# Designing a nanobody against a Paenibacillus anti-anti-sigma factor

The target, a Paenibacillus anti-anti-sigma factor: MSSIMYDPQGNGKGIPIHYHSRPVGAYLYILLTGKLTYGYESRAKEGLRRAVRPAEGYMIDLSGLALIDSTGLGVLVHFVQTYCKDCRGVAVIVQDELMKELLAIAKLELLMPICESVQEAVQRLDEIGKGLEEGREE

The starting nanobody: EVQLVESGGGLVQPGGSLRLSCAASGYTFSKYIQGWYRQAPGKGREFVAAIGIYGSTDYADSVKGRFTISRDNSKNTVYLQMNSLRAEDTAVYYCAAIVNLLGPDGYWGQGTQVTVSS

In silico complex, binder last:
Amino acid sequence: MSSIMYDPQGNGKGIPIHYHSRPVGAYLYILLTGKLTYGYESRAKEGLRRAVRPAEGYMIDLSGLALIDSTGLGVLVHFVQTYCKDCRGVAVIVQDELMKELLAIAKLELLMPICESVQEAVQRLDEIGKGLEEGREE
Amino acid sequence: EVQLVESGGGLVQPGGSLRLSCAASGYTFSKYIQGWYRQAPGKGREFVAAIGIYGSTDYADSVKGRFTISRDNSKNTVYLQMNSLRAEDTAVYYCAAIVNLLGPDGYWGQGTQVTVSS
């Protein structure tokens, strides 16, 4: 049984992962499409570095990913630690039940709110930001 | 240099309570997941509780409903409130600052003994 390989711009190298970003209020929304797996950590980190720009928080949408493994989860952890030192937080957007189970096994919610929509992600980041402001001023 | 210093351990009767504290220094405390692990004599180290950088919590099934983890970023301190203690909770409790969700990477304290005598 053979699989159809997706390689839209390719020379047969690597897993095609694409990044699309846009502002959403004070936040940066980043959609990941393709695969985020072993062997492509450096490429994924470089792609995210090019997509990121200063924002009060980030939303990483996984709904376009076909595949993620423990290496891919490590890329998300690295993103938080590298680009959100002073930001409100990074929320993850995911609807697929199997992917949500993987994220739960990995305990990702300890580091990033796990949400099902852009609206929920914005709400969670707003709540985190309001808590930070109230703690500082009170 | 990273330091994690546990305190609050001791001897307690079954059904009793203890509160553990862990004072941290040498790293940006607010940006790390903080956790508690324990090790009973002759057994491996096991997960007890963790608290995320945004306040979400996770507990081992054996302690859910009895233990509560909390953190105070202004004091660089993580706490473990242990209620309804049982003999099987007897262990050395270790504070940890967790860097990698998928592995044991991180910083560890020296541990504090909790003994629940029947």

Both chains are numbered sequentially, not by an antibody scheme. The target site combines hydrophobic helical residues, including V77, L108, L110 and L111, with loops bearing C84, K85, K107, M112 and P113. All three of the nanobody's binding loops, CDR1 to CDR3, reach it.

Every structure and binding outcome here is computed, and none is measured. Replacements are always in the binder, and each mutant is built from and compared with the best design so far, called the template.

## 1. Y54L + D58K + V99R + L101S

In CDR2, Y54 lies against target G89, L111, M112, P113 and I128, and D58 forms a salt bridge with target K107. In CDR3, the V99 backbone hydrogen-bonds to target Q81, while L101 touches target V77, L108 and L111.

Together, these replacements are predicted to hurt binding severely. No reliable pose emerges. Losing an aromatic ring, placing like charges together and making a hydrophobic contact polar could each contribute.

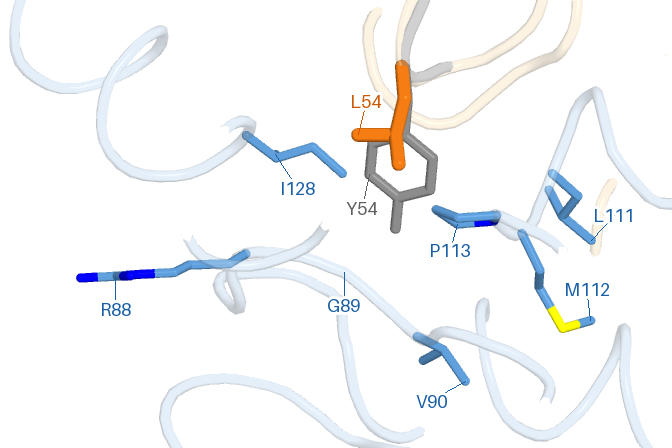
Y54L laid onto the template's pose near target L111, M112, P113 and I128, with the old side chain gray, the new one orange and target residues blue. Only one of the repeated predictions is pictured each time, with dashes for its possible hydrogen bonds; the text goes by what most predictions agree on, which may be fewer bonds.

## 2. L101A

This mutant shortens only L101, the leucine resting on target V77, L108 and L111.

The predicted strength of binding shrinks, and the binder's placement becomes uncertain. Alanine's methyl group is probably too short to cover this hydrophobic patch.

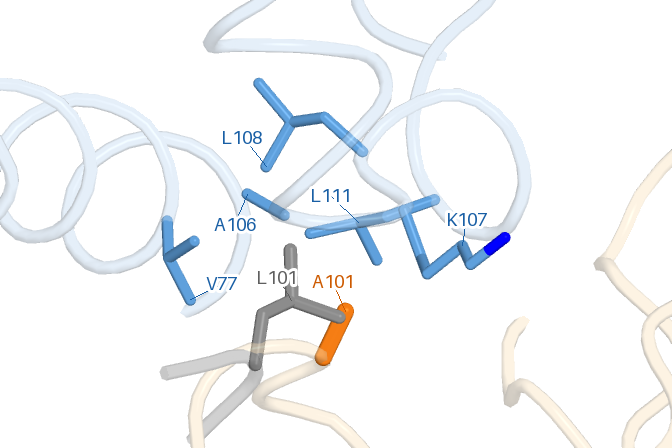
L101A with target V77, L108 and L111.

## 3. A50V + I51D + D58E + L101A

A50 and I51 in CDR2 only graze target L110. D58 pairs with target K107, and L101 covers the hydrophobic patch.

The combination is predicted to weaken binding greatly, and it yields no dependable pose. The loss exceeds that of L101A alone, so the CDR2 replacements appear to add harm, perhaps because I51D puts a charge at a normally inward-facing position.

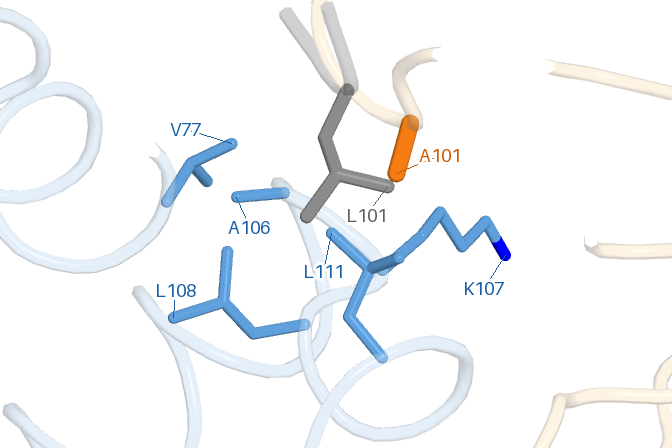
L101A beside target V77, K107, L108 and L111.

## 4. I33F + A50V + G52Y

I33 in CDR1 contacts target L110 and L111, while A50 and G52 sit at the edge of target L110.

Against the template, this mutant is predicted to be a much poorer binder. Its position on the target is unresolved. All three residues grow, so crowding around target L110 is a plausible cause.

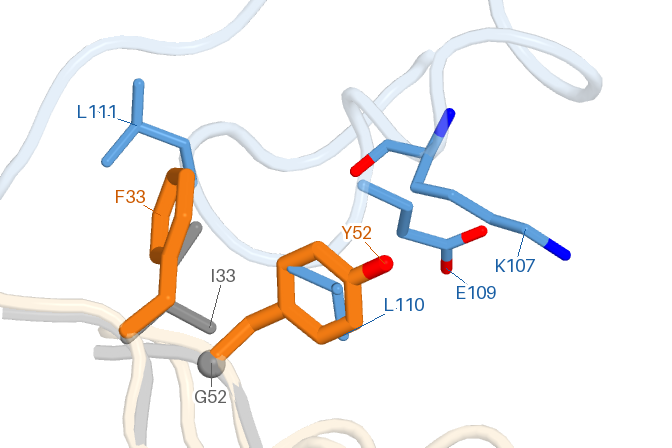
I33F and G52Y laid onto the template's pose near target L110 and L111.

## 5. S56P

S56 in CDR2 hydrogen-bonds to the backbone of target E109.

Proline here is predicted to help binding, and the mutant becomes the template. P56 rests on target L110, and Y54 now hydrogen-bonds to the backbone at target E109 and M112. Proline gives up a hydroxyl but adds nonpolar surface and restricts the backbone, which may hold the tyrosine in a better position.

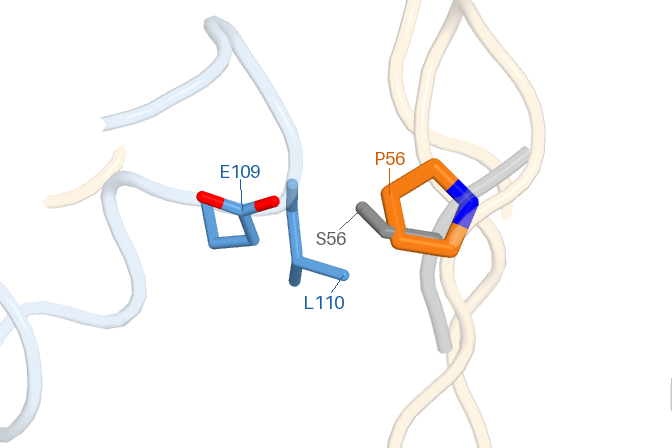
S56P with target E109 and L110.

## 6. F29W

F29 in CDR1 has no lasting contact with the target.

For this mutant, computed binding strength falls. W29 does not engage the target either, and L101 loses its contact with target V77. The larger ring may shift the loops indirectly, but the contacts do not show how.

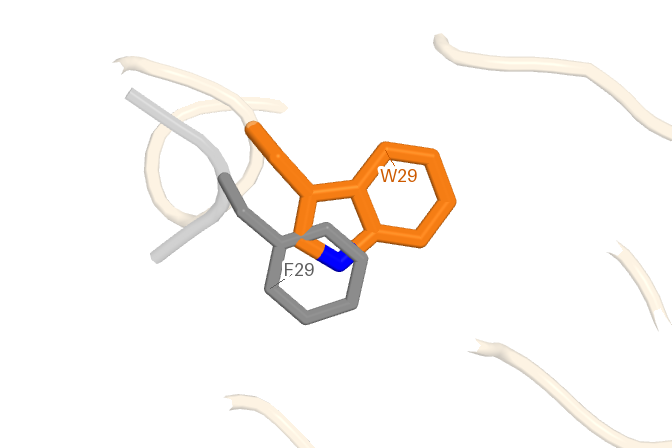
F29W, with no target residue close enough to be drawn.

## 7. I33L + G52R + Y54F + L102F

I33 touches target L110 and L111, and G52 skirts target L110. Y54 both packs and hydrogen-bonds at target E109 and M112, while L102 in CDR3 meets target S70 and L73.

The calculation predicts much weaker binding and gives no trustworthy pose. Phenylalanine lacks the hydroxyl of Y54, and arginine needs far more room than G52, although neither effect is isolated.

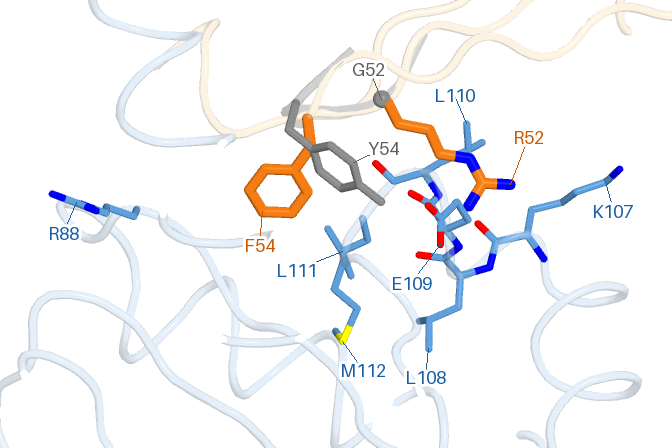
Y54F and G52R laid onto the template's pose near target E109, L110, L111 and M112.

## 8. G52W + Y54G + T57Y

G52 and T57 lightly touch target L110. Between them, Y54 spans target E109, L111, M112, P113 and I128.

Relative to the template, the predicted result is a far poorer binder, with no settled pose. Aromatic rings added nearby apparently cannot stand in for Y54, and they may themselves obstruct the approach to target L110.

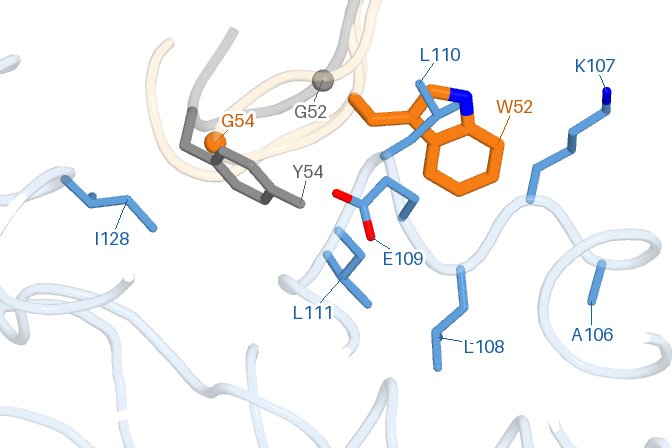
Y54G and G52W laid onto the template's pose near target E109, L110, L111 and I128.

## 9. F29W + I98F + V99P + N100G

F29 and the CDR3 residues I98 and N100 make no steady target contact. V99 now only brushes target V77 and Q81.

This set is predicted to help binding and becomes the template. The P99 backbone hydrogen-bonds to target Q81, G100 comes near target V77 and Q81, and W29 grazes target E138, while F98 stays clear. L102 moves from target S70 and L73 to L110, which P56 no longer packs against.

Rigid proline followed by flexible glycine may favor a better CDR3 turn. Since F29W alone is unfavorable, the CDR3 replacements probably either offset it or change its effect.

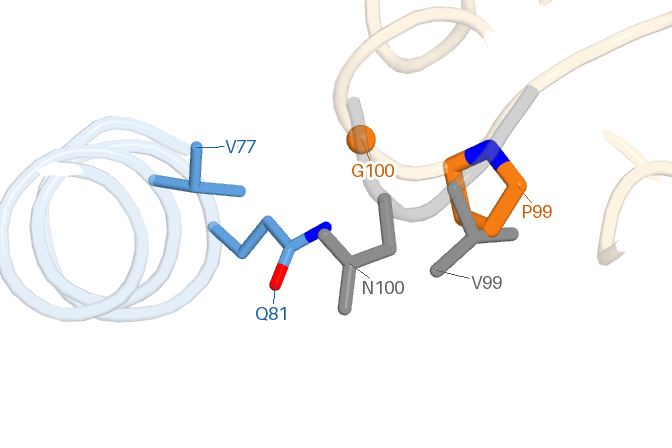
V99P and N100G with target V77 and Q81.

## 10. I53G

I53 in CDR2 forms a backbone-to-backbone hydrogen bond with target L110 and leans on target L111.

Predicted binding strength holds about level, and the template is retained. G53 keeps the hydrogen bond, which needs no side chain. The contact with target L111 goes, but P56 regains target L110, possibly in compensation.

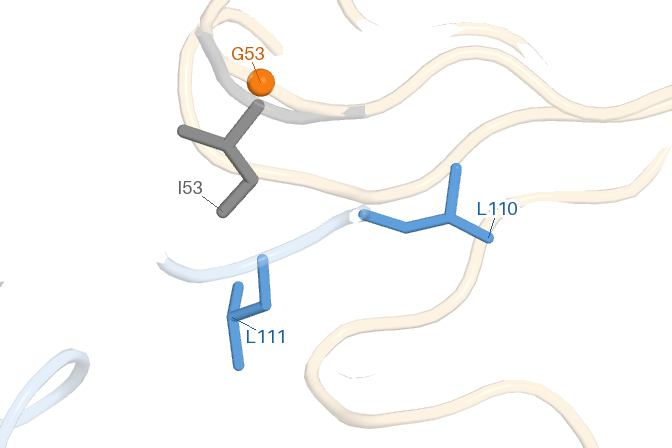
I53G with target L110 and L111.

## 11. S30D + Q34Y + I53G

S30 and Q34 in CDR1 have no persistent target contacts. I53 still meets target L110 and L111.

The combination is predicted to strengthen binding greatly and becomes the template. W29 now packs against target V80 and Q81 and hydrogen-bonds to the backbone of target K85. D30 lies near target K85 and L132, and Y34 makes no steady contact. G53 only grazes target L110, while Y54 loses its packing on target L111.

The gain may come from CDR1 settling so that its tryptophan reaches the target, perhaps aided by the negative D30 near target K85. I53G alone is neutral, so the CDR1 replacements seem to be needed, but their shares cannot be separated.

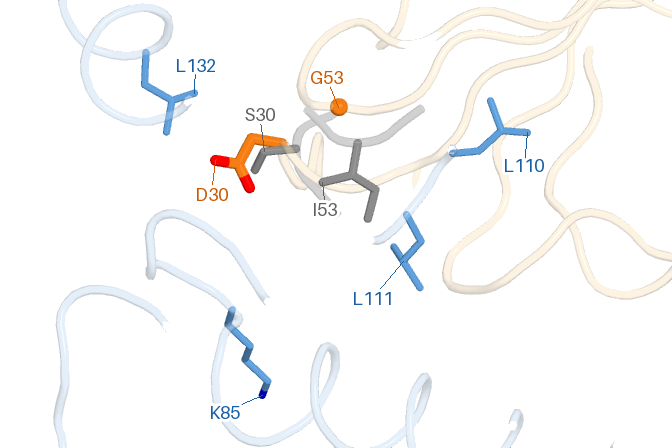
I53G and S30D with target K85, L110, L111 and L132.

## 12. K31R + Y34E + P56S + L102I

K31 in CDR1 hydrogen-bonds to the backbone at target C84 and C87, and Y34 is out of contact. P56 rests on target E109 and L110, and L102 on target L110.

Against the template, this is predicted to be a much poorer binder. R31 bonds to the backbone at target C87 and R88, S56 returns to the target E109 backbone, and I102 makes only glancing contact. W29 and Y54 gain packing on target L111 and G53 regains its backbone bond, but W29 loses target K85 and Y54 its bond to target M112. The new contacts apparently fail to repay those lost, and undoing the favorable S56P probably contributes.

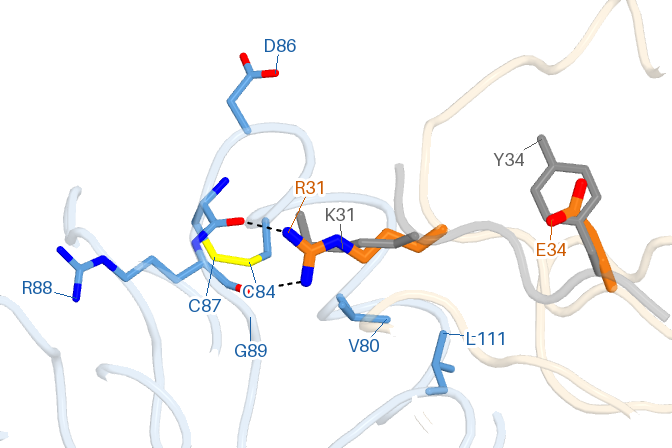
K31R and Y34E with target V80, C84, C87 and R88.

## 13. D30S + G53D + L102I

D30 is at the margin of target K85 and L132. G53 skims target L110, and L102 packs against it.

These replacements are predicted to hurt binding. S30 has no steady contact, and D53 and I102 just reach target L110. W29 loses target V80, and K31 its bond to target C84. This fits a role for D30 in positioning CDR1, though looser packing at 102 or a charge beside target L110 could also be responsible.

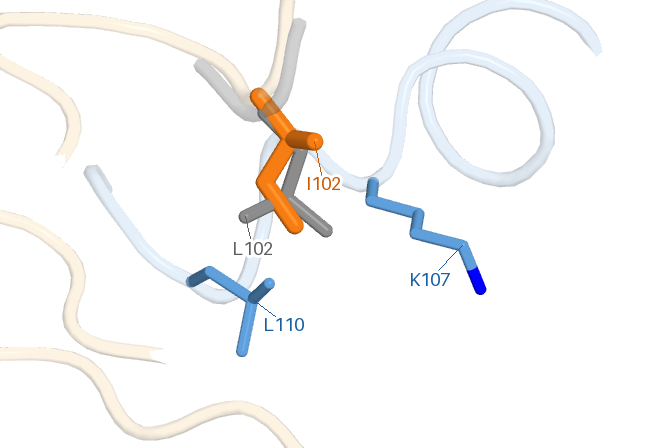
L102I with target K107 and L110.

## 14. Y54F + P56I + P99S + L101V

Y54 hydrogen-bonds to target E109 and M112, and P56 contacts target E109 and L110. The P99 backbone bonds to target Q81, and L101 covers target V77, L108 and L111.

Expected binding strength drops sharply, and no reliable pose remains. Y54F and L101V look conservative, yet they remove a hydroxyl and shorten a hydrophobic contact. Losing both prolines may also loosen the loops.

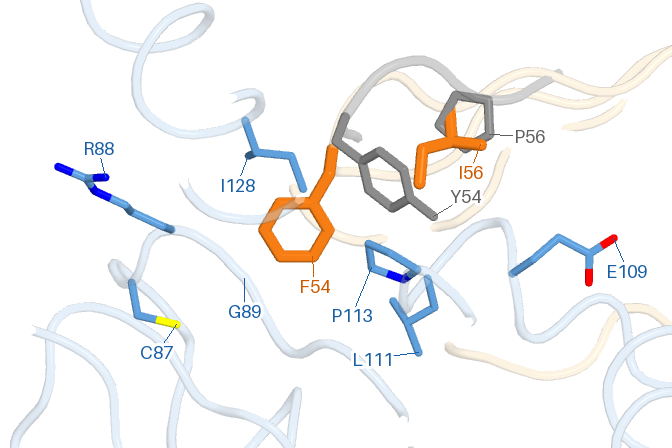
Y54F and P56I with target E109, L111, P113 and I128.

## 15. G52A + Y54R + T57M

G52 and T57 border target L110. Besides its hydrogen bonds, Y54 packs against target M112, P113 and I128.

The calculation predicts greatly weakened binding and cannot place the binder with confidence. Arginine can donate hydrogen bonds, but its charged, flexible chain probably suits this nonpolar surface poorly. Even alanine might also crowd position 52.

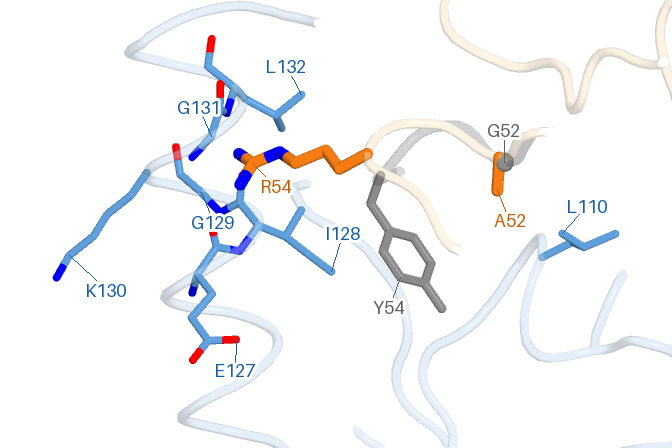
Y54R and G52A laid onto the template's pose near target L110, I128 and L132.

## 16. D30R + P99I + L102I

D30 sits near target K85 and L132, P99 bonds through its backbone to target Q81, and L102 rests on target L110.

Compared with the template, this mutant is predicted to bind far more poorly. R30 gains a hydrogen bond to the target C87 backbone and packs on target L132. I99 touches target Q81 without the hydrogen bond, and I102 has little hold on target L110. These losses, along with a positive charge near target K85, may outweigh the arginine's new contacts.

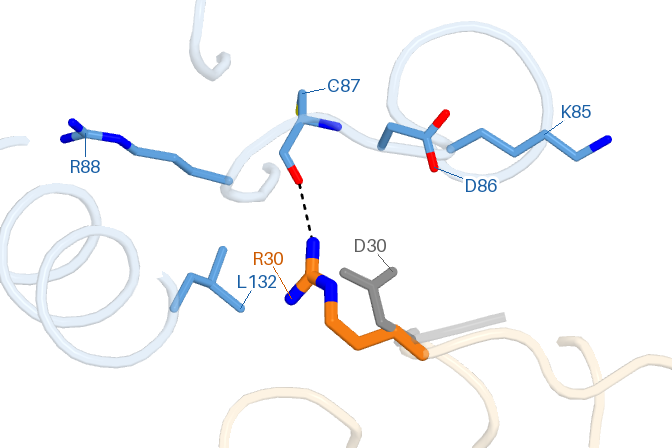
D30R with target K85, C87, R88 and L132.

## What the target asks of a binder

The best design is mutant 11: EVQLVESGGGLVQPGGSLRLSCAASGYTWDKYIYGWYRQAPGKGREFVAAIGGYGPTDYADSVKGRFTISRDNSKNTVYLQMNSLRAEDTAVYYCAAFPGLLGPDGYWGQGTQVTVSS

It carries F29W, S30D, Q34Y, I53G, S56P, I98F, V99P and N100G. Its modelled interface is confident, and it is predicted to bind far better than the starting nanobody.

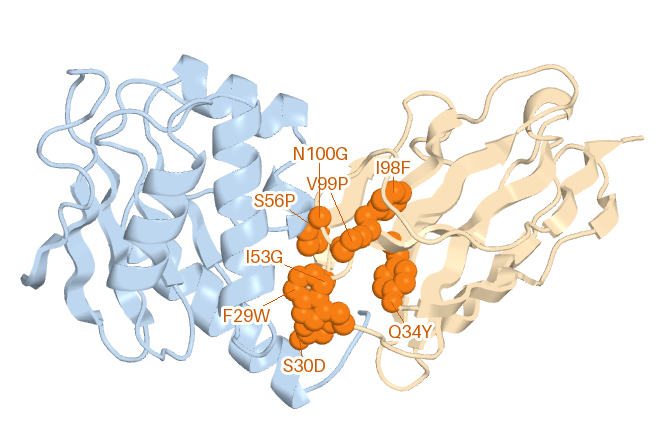
The final complex, with the target pale blue, the binder pale orange and side chains that differ from the start as orange spheres.

The predictions favor nonpolar cover for the target's hydrophobic surface. Leucine at binder position 101 reaches target V77, L108 and L111, while binder I33, P56 and L102 surround target L110. Tyrosine at 54 combines a ring against target M112, P113 and I128 with hydrogen bonds to target E109 and M112.

At the polar edges, the favored design pairs binder D58 with target K107, K31 with the backbone at target C84 and C87, and the P99 backbone with target Q81. Binder W29 engages target V80, Q81 and K85, but only after other positions change, with aspartate at 30 a possible helper. Position 53 can do without a side chain.

The predictions argue against shortening L101. They also disfavor replacing Y54 or D58, enlarging G52, removing the prolines at 56 and 99, and putting isoleucine at 102, although each of these cautions rests on mutants with several replacements.